Biochemist: The site on this DUF4432 family protein mixes charged side chains with small residues on its strands, beside loops bearing alanine, proline and cysteine. How does a 94-residue minibinder cover the nonpolar patches while satisfying the charges?

The target is: MSLHIDLATAAGEEFAGRLAAAPELRQDALLLTLRDGTSIEIRYAAADAYSLSWQRQGVWGRVDTAPCHPGLATWPNHFHAGDGTVHSDPLTRCGADPRQNLRALLQALAANSAMLGH

The starting binder is: SKKKELIELLKLLVEAIAGKKKKKKVAKIKFDIYDFEEFSKMSYKQLMKLIKHIIFIDKGLEATSPEEFLEALRKKGISEEVIEEFAEILRAAQ

Structural biologist: Every structure and outcome here is computed rather than measured. Each step changes the parent, the best binder so far, and is compared with it.

Biochemist: Binder K30 rests on target W60, L50 on target C68, and I57 on target A45, A49, Y50 and S51. Is the binder weaker or stronger with K30F/L50G/I57W?

Structural biologist: Predicted to be much weaker, with no reliable bound arrangement. Tryptophan may crowd the strand surface, while glycine removes a packing side chain and could loosen binder helix 3.

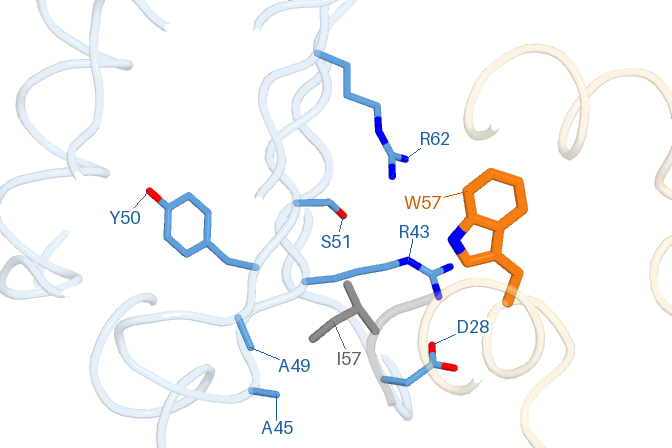
I57W laid onto the parent's pose near target R43, A45, Y50 and S51, with the old side chain gray, the new one orange and target residues blue. The close-ups each come from a single predicted structure, whose polar contacts are dashed; only those that persist from model to model count as bonds in the text.

Biochemist: Binder M42, in a loop, lies against target C68. How does M42L/I57V alter the interaction?

Structural biologist: The predicted interaction is enhanced, and this becomes the parent. L42 reaches target C68 and P70, while V57 trades A45 for R43 and keeps its other partners. Compact hydrophobic groups may fit better, though neither change is isolated.

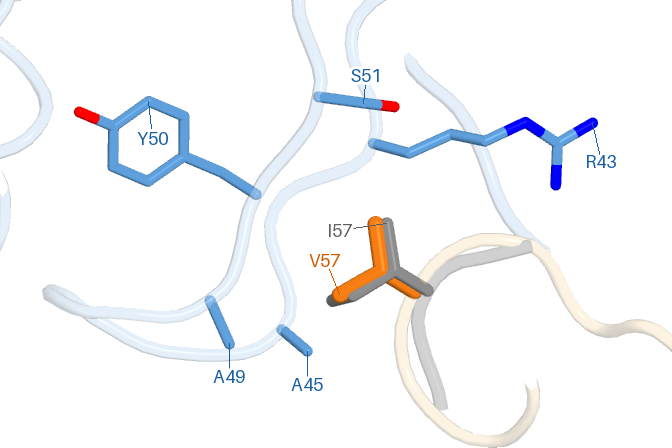
I57V beside target R43, A45, A49, Y50 and S51.

Biochemist: Binder I29 now lacks a steady partner, Q46 grazes target P67 and P70, and D58 forms a salt bridge with target R62. Is I29M/Q46F/D58R a stronger binder than the parent, or a weaker one?

Structural biologist: A far weaker one in the prediction, which finds no dependable pose. Replacing an acid with arginine beside target R62 probably turns attraction into repulsion.

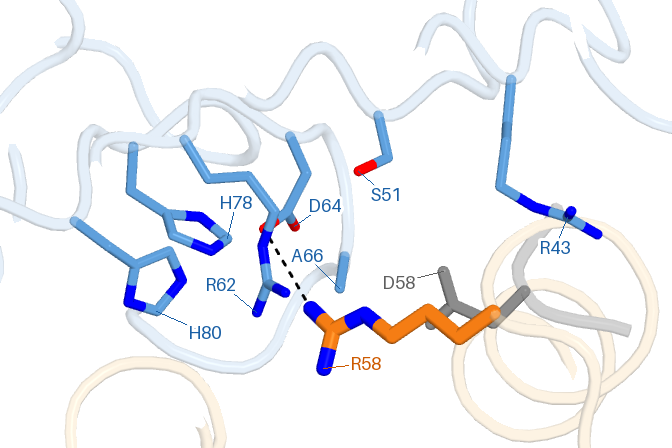
D58R near target R43, S51, R62 and D64.

Biochemist: Binder K22 in helix 1 and loop residues K25 and K28 have no consistent target contact. Does K22I/K25Y/K28R weaken binding?

Structural biologist: Yes, predicted binding weakens. The replacements find no steady partners either, so contacts do not explain the loss.

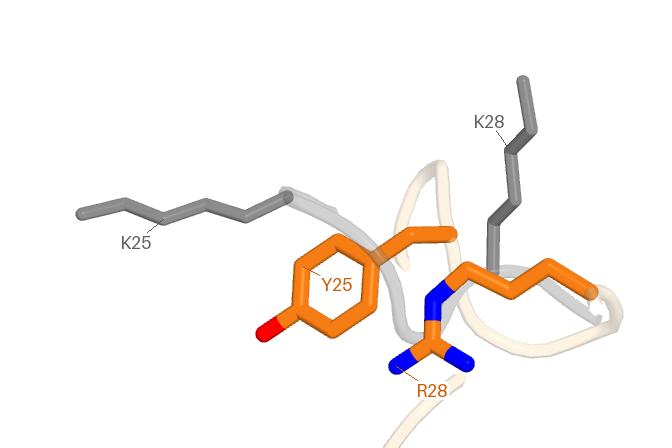
K25Y and K28R, with the old binder laid onto the new pose and no target residue close enough to draw.

Biochemist: Binder K21 in helix 1 and loop residues V26, F31 and D32 also lack steady partners. Does K21R/V26L/F31Y/D32P retain, exceed or fall short of the parent's binding?

Structural biologist: It is predicted to exceed it, and all four changes carry forward. Only Y31 reaches the target, brushing R62, which explains little. Proline might help by restricting the loop's shape.

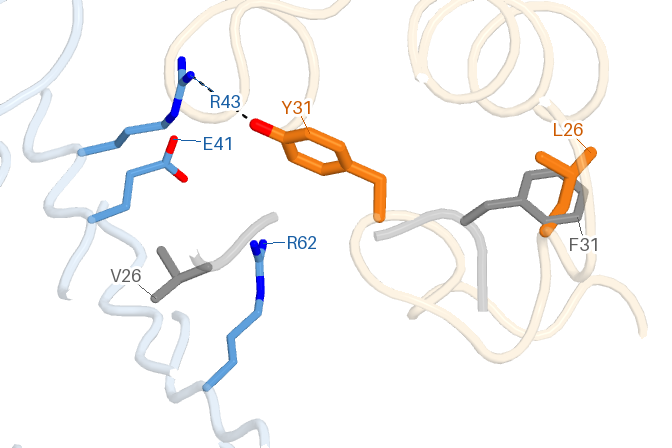
V26L and F31Y near target E41, R43 and R62, with the old binder laid onto the new pose.

Biochemist: Binder K24 has no regular partner, while in helix 3, L50 meets target C68 and K59 meets target D28. What happens to predicted affinity with K24N/L50V/K59L?

Structural biologist: Predicted affinity rises, giving a new parent. V50 covers target P67 and C68, while N24 and L59 skim target R26 and D28, respectively. Binder K20 gains a salt bridge to target D28, K30 a hydrogen bond to the target G58 backbone, and Y34 contact with target A66. Binder E62 no longer sits near target D28, so better charge pairing may contribute.

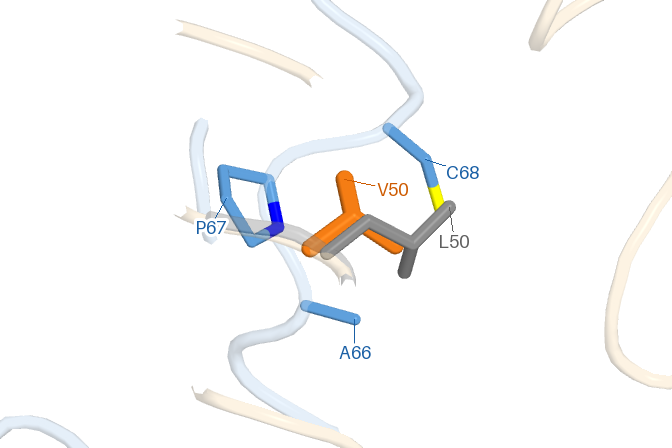
L50V beside target A66, P67 and C68.

Biochemist: Binder A27 has no steady contact, F56 brushes target A45, and V57 sits on target R43, A49, Y50 and S51. Weaker or stronger with A27I/F56A/V57T?

Structural biologist: Weaker, by prediction. Yet I27 lies along target residues including I40 and W54, with a backbone hydrogen bond to E41. A56 still brushes target A45, and T57 makes a backbone hydrogen bond to target R43 but loses S51. A polar group at 57, or the lost ring, may outweigh the added contacts.

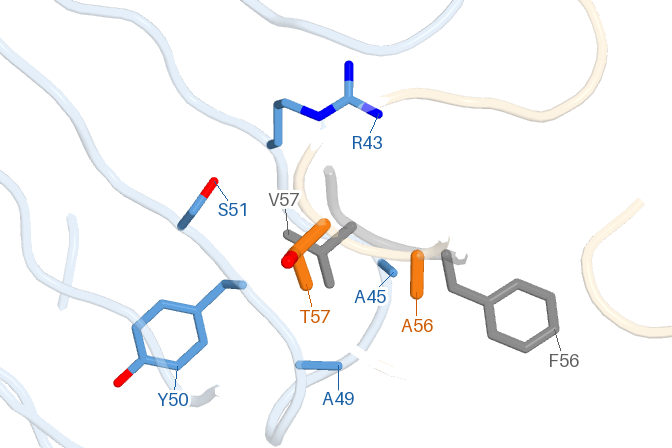
V57T and F56A beside target R43, A45, A49, Y50 and S51.

Biochemist: Binder Y34 covers target A66 and C68, and F39 in helix 2 grazes that cysteine. D58 has its salt bridge and a backbone hydrogen bond to target R43. How does Y34W/F39W/D58S alter the interaction?

Structural biologist: The modelled interaction is greatly diminished, leaving no trustworthy pose. Serine cannot balance the charge of target R62, and two tryptophans may crowd the target loop.

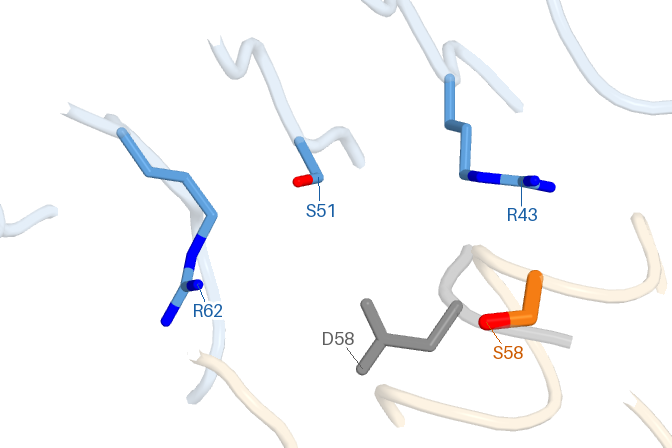
D58S near target R43, S51 and R62.

Biochemist: Binder L26 skims target R26, L31, E41 and R43. Y31 now lies against target G82, D83 and G84, hydrogen bonding to the G82 backbone. Is L26V/Y31F/V57I, which restores three starting residues, a stronger or weaker binder?

Structural biologist: A much weaker one, as computed. V26 meets target L31 and E41, F31 shifts to target R62, and I57 adds target A45. Binder I33 and Y34 lose target R62 and A66, respectively, suggesting that the binder loop settles less favorably.

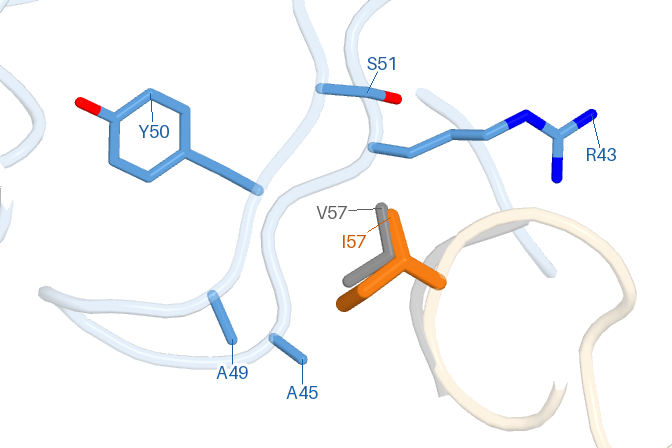
V57I beside target R43, A45, A49, Y50 and S51.

Biochemist: In the same loop as L26 and Y31, binder I33 leans on target R62 and H80. Does L26I/Y31E/I33E weaken binding?

Structural biologist: Yes, sharply in the prediction. I26 keeps the same light contacts, but neither glutamate finds a steady partner. Despite target R62's positive charge, this patch seems to favor nonpolar packing over acids, which are costly to strip of water.

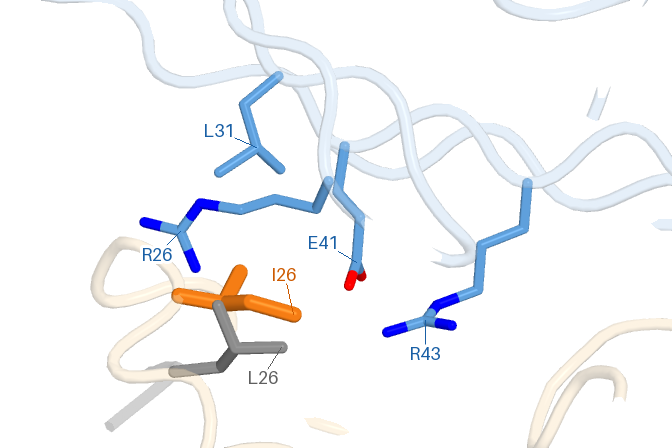
L26I near target R26, L31, E41 and R43.

Biochemist: Binder L42 still spans target C68 and P70, with I33, F39 and V57 placed as before. Does I33Y/F39I/L42V/V57Y retain, exceed or fall short of the parent's binding?

Structural biologist: Predicted binding falls far short, and no convincing complex emerges. Like tryptophan earlier, tyrosine may be too large at 57, though the other changes could share the blame.

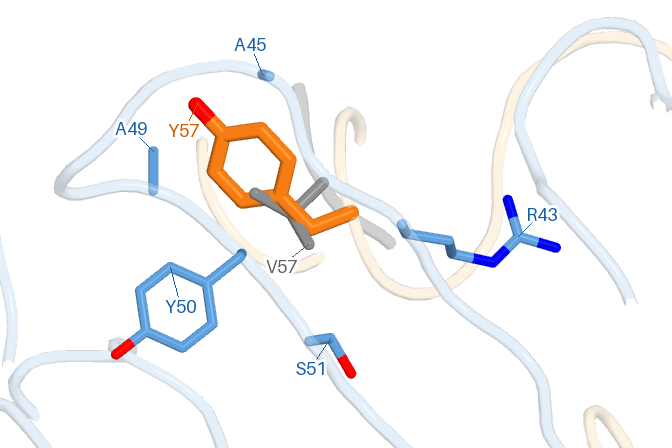
V57Y beside target R43, A45, A49, Y50 and S51.

Biochemist: Binder E38 lightly touches target C68, and K49 target P67, while L26 and V57 face the strands. How does predicted affinity respond to L26N/E38N/K49F/V57A?

Structural biologist: Predicted affinity falls steeply, and the binder's placement is uncertain. Alanine may leave valine's space underfilled, but four simultaneous changes obscure the cause.

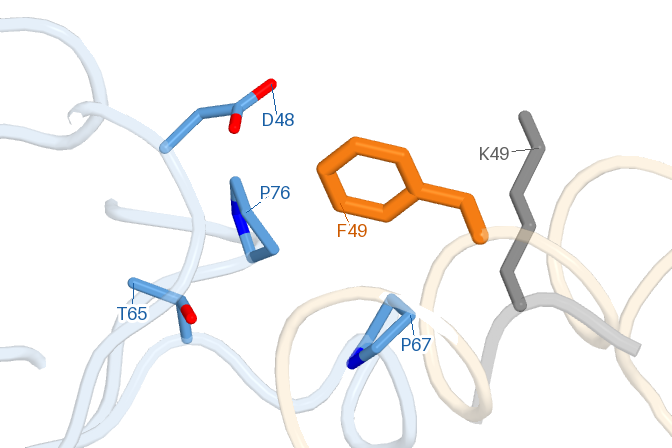
K49F laid onto the parent's pose near target D48, T65, P67 and P76.

Biochemist: Binder loop residues A27 and L61 lack steady partners, Y31 lies by target G82, and F56 grazes target A45. Weaker or stronger with A27E/Y31F/F56R/L61I?

Structural biologist: Expected to be weaker. R56 settles on target A45, and I61 meets target Q27 and D28, with a backbone hydrogen bond to the latter. E27 and F31 hold no steady contact, and D58 loses its hydrogen bond to target R43. The contacts lost may matter more than those gained.

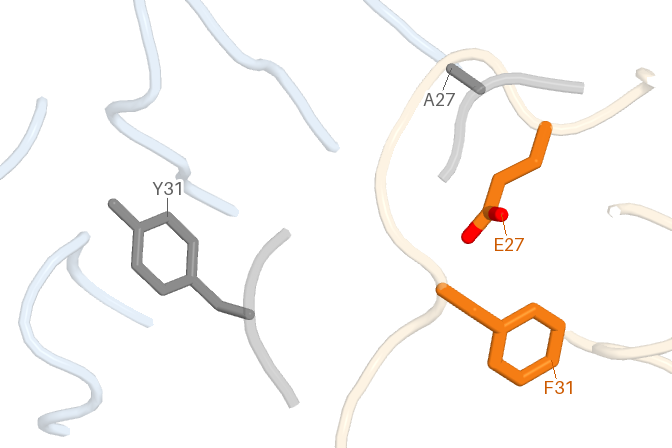
Y31F and A27E, with the old binder laid onto the new pose and no target residue close enough to draw.

Biochemist: Binder K20 pairs with target D28, and H53 rests on target T65 and A66, hydrogen bonding to T65. L42 and F56 sit as before. How does K20Y/L42I/H53I/F56M alter the interaction?

Structural biologist: The computed interaction is greatly diminished. Y20 only skims target D28 and R43, I42 disengages, I53 keeps just target A66, and M56 meets target A45. Losing a salt bridge, a hydrogen bond and leucine's packing together is the likely cost.

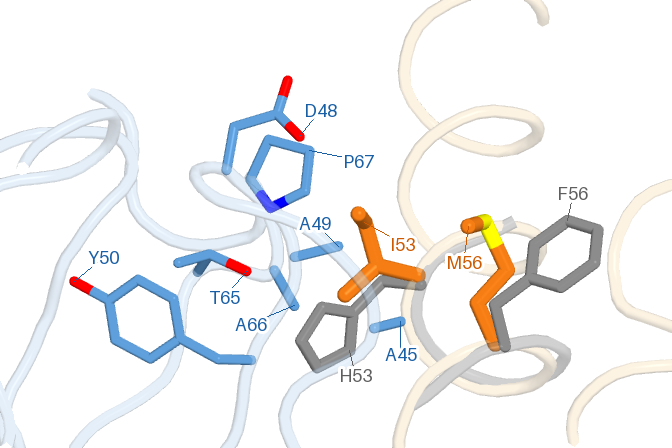
H53I and F56M near target A45, T65 and A66.

Biochemist: Binder V50 covers target P67 and C68, Y31 and D58 hold target G82 and R62, respectively, and L61 is free of steady contact. Is Y31F/V50L/D58N/L61E a stronger or weaker binder?

Structural biologist: A far weaker one by prediction, without a credible pose. Asparagine resembles aspartate in size but is neutral, so the missing salt bridge is a plausible contributor.

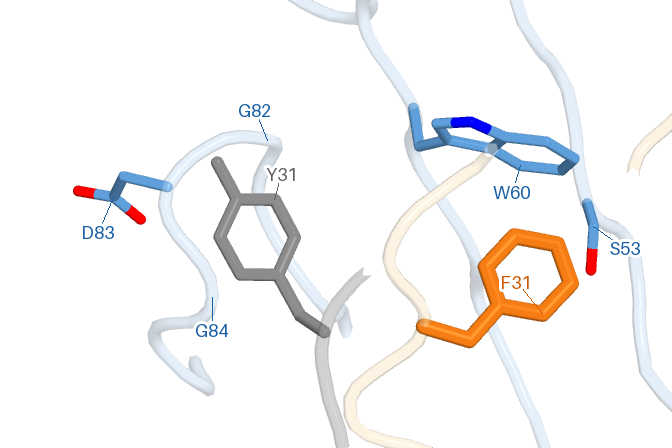
Y31F laid onto the parent's pose near target W60, G82, D83 and G84.

Biochemist: Binder F39 and L42 share target C68, while L26 skims the strands and Y31 lies by target G82. Does L26I/Y31L/F39L/L42A weaken binding?

Structural biologist: Yes, the predicted loss is large. I26 meets target L31, and L39 still grazes target C68, but binder L31 and A42 have no steady partners. Alanine is probably too short, and leucine may poorly replace tyrosine's flat ring.

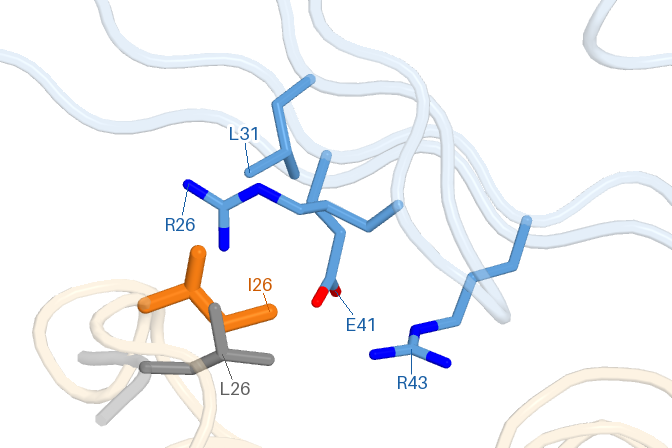
L26I near target R26, L31, E41 and R43.

Biochemist: Binder Q46 brushes target P70, on the loop that F39 and V50 also touch, and F56 brushes target A45. Does F39Y/Q46E/V50K/F56M retain, exceed or fall short of the parent's binding?

Structural biologist: It falls far short in the prediction, with no reliable placement. Lysine at 50 would put a charge against target P67 and C68, which probably suits them poorly.

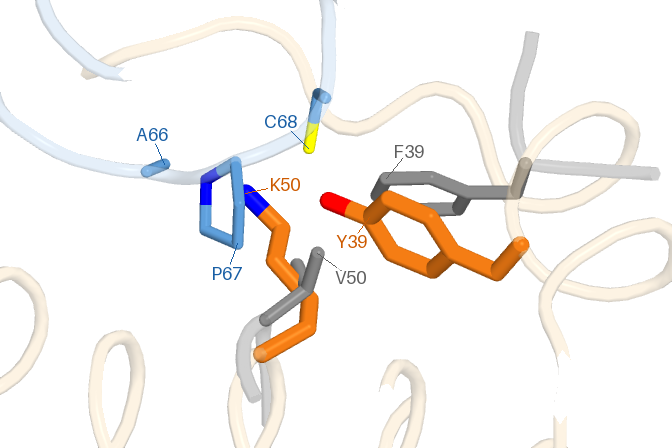
V50K and F39Y near target A66, P67 and C68.

Biochemist: Binder R21 now forms a salt bridge with target E41, close to the like-charged target R43. Y34 covers target A66 and C68, and D58 pairs with target R62. What does R21Q/Y34F/D58E do to predicted affinity?

Structural biologist: Predicted affinity falls. Q21 disengages, and F34 only grazes target R62 and A66. E58 keeps aspartate's interactions and adds a hydrogen bond to target S51, so the loss may arise at 21 or 34.

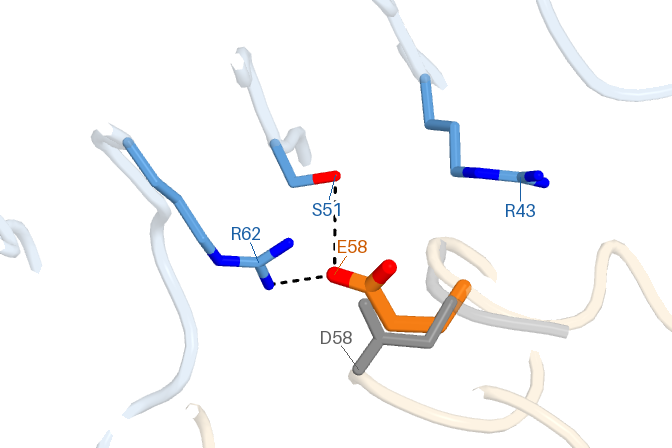
D58E near target R43, S51 and R62.

Biochemist: Binder F39 and K49 make glancing contact with target C68 and P67, respectively. Weaker or stronger with F39M/K49P?

Structural biologist: Neither, as predicted binding is about the same, and the parent stays. Both new residues pack more closely on those partners, and N24 gains a hydrogen bond to target R26, while K30 and Y31 lose theirs to the target backbone. Gains and losses may cancel.

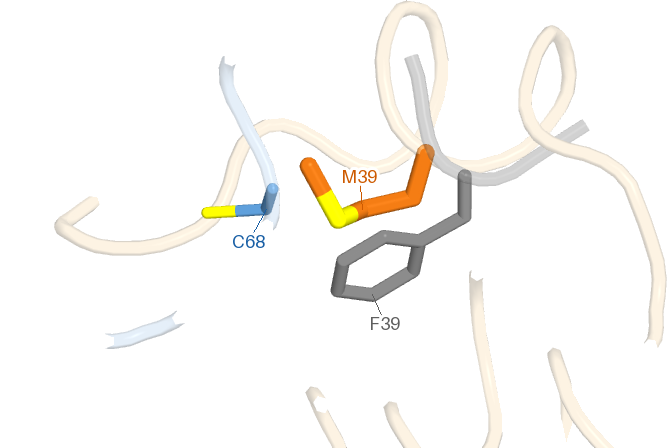
F39M beside target C68.

Biochemist: Which design is best overall?

Structural biologist: The one combining M42L/I57V, K21R/V26L/F31Y/D32P and K24N/L50V/K59L. It is predicted to bind far better than the start, with a confidently modelled interface.

Its sequence is: SKKKELIELLKLLVEAIAGKRKKNKLAKIKYPIYDFEEFSKLSYKQLMKVIKHIIFVDLGLEATSPEEFLEALRKKGISEEVIEEFAEILRAAQ

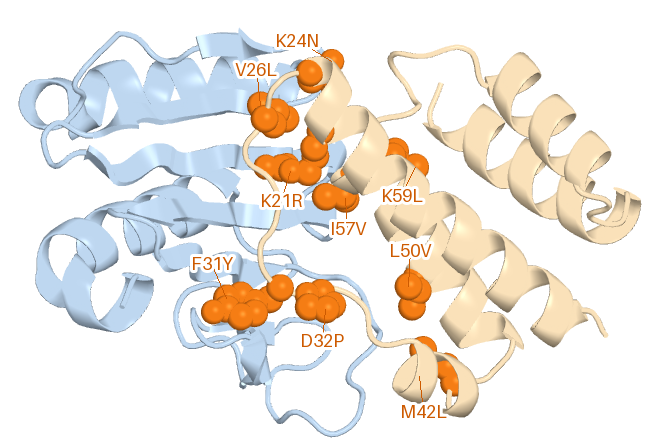
The whole final complex, with the target pale blue, the binder pale orange and side chains that differ from the start as orange spheres.

Biochemist: What does this target want from a binder?

Structural biologist: The changes came in groups, so individual preferences are inferences. In binder helix 3, the predictions favor an acid at 58 facing target R62, valine at 57 on the strands, histidine at 53 bonding to target T65, and valine at 50 against target P67 and C68. In the binder loops, they favor leucine at 42 on target C68 and P70, isoleucine at 33 on target R62 and H80, and tyrosines at 31 and 34 by target G82 and A66, although Y31's hydrogen bond appears expendable. Positive side chains at 20 and 21 complement target D28 and E41.

They disfavor a neutral or positive residue at 58, an aromatic, polar or very small one at 57, and charges at 31, 33 or 50. Extra contacts elsewhere do not reliably make up for disturbing these positions.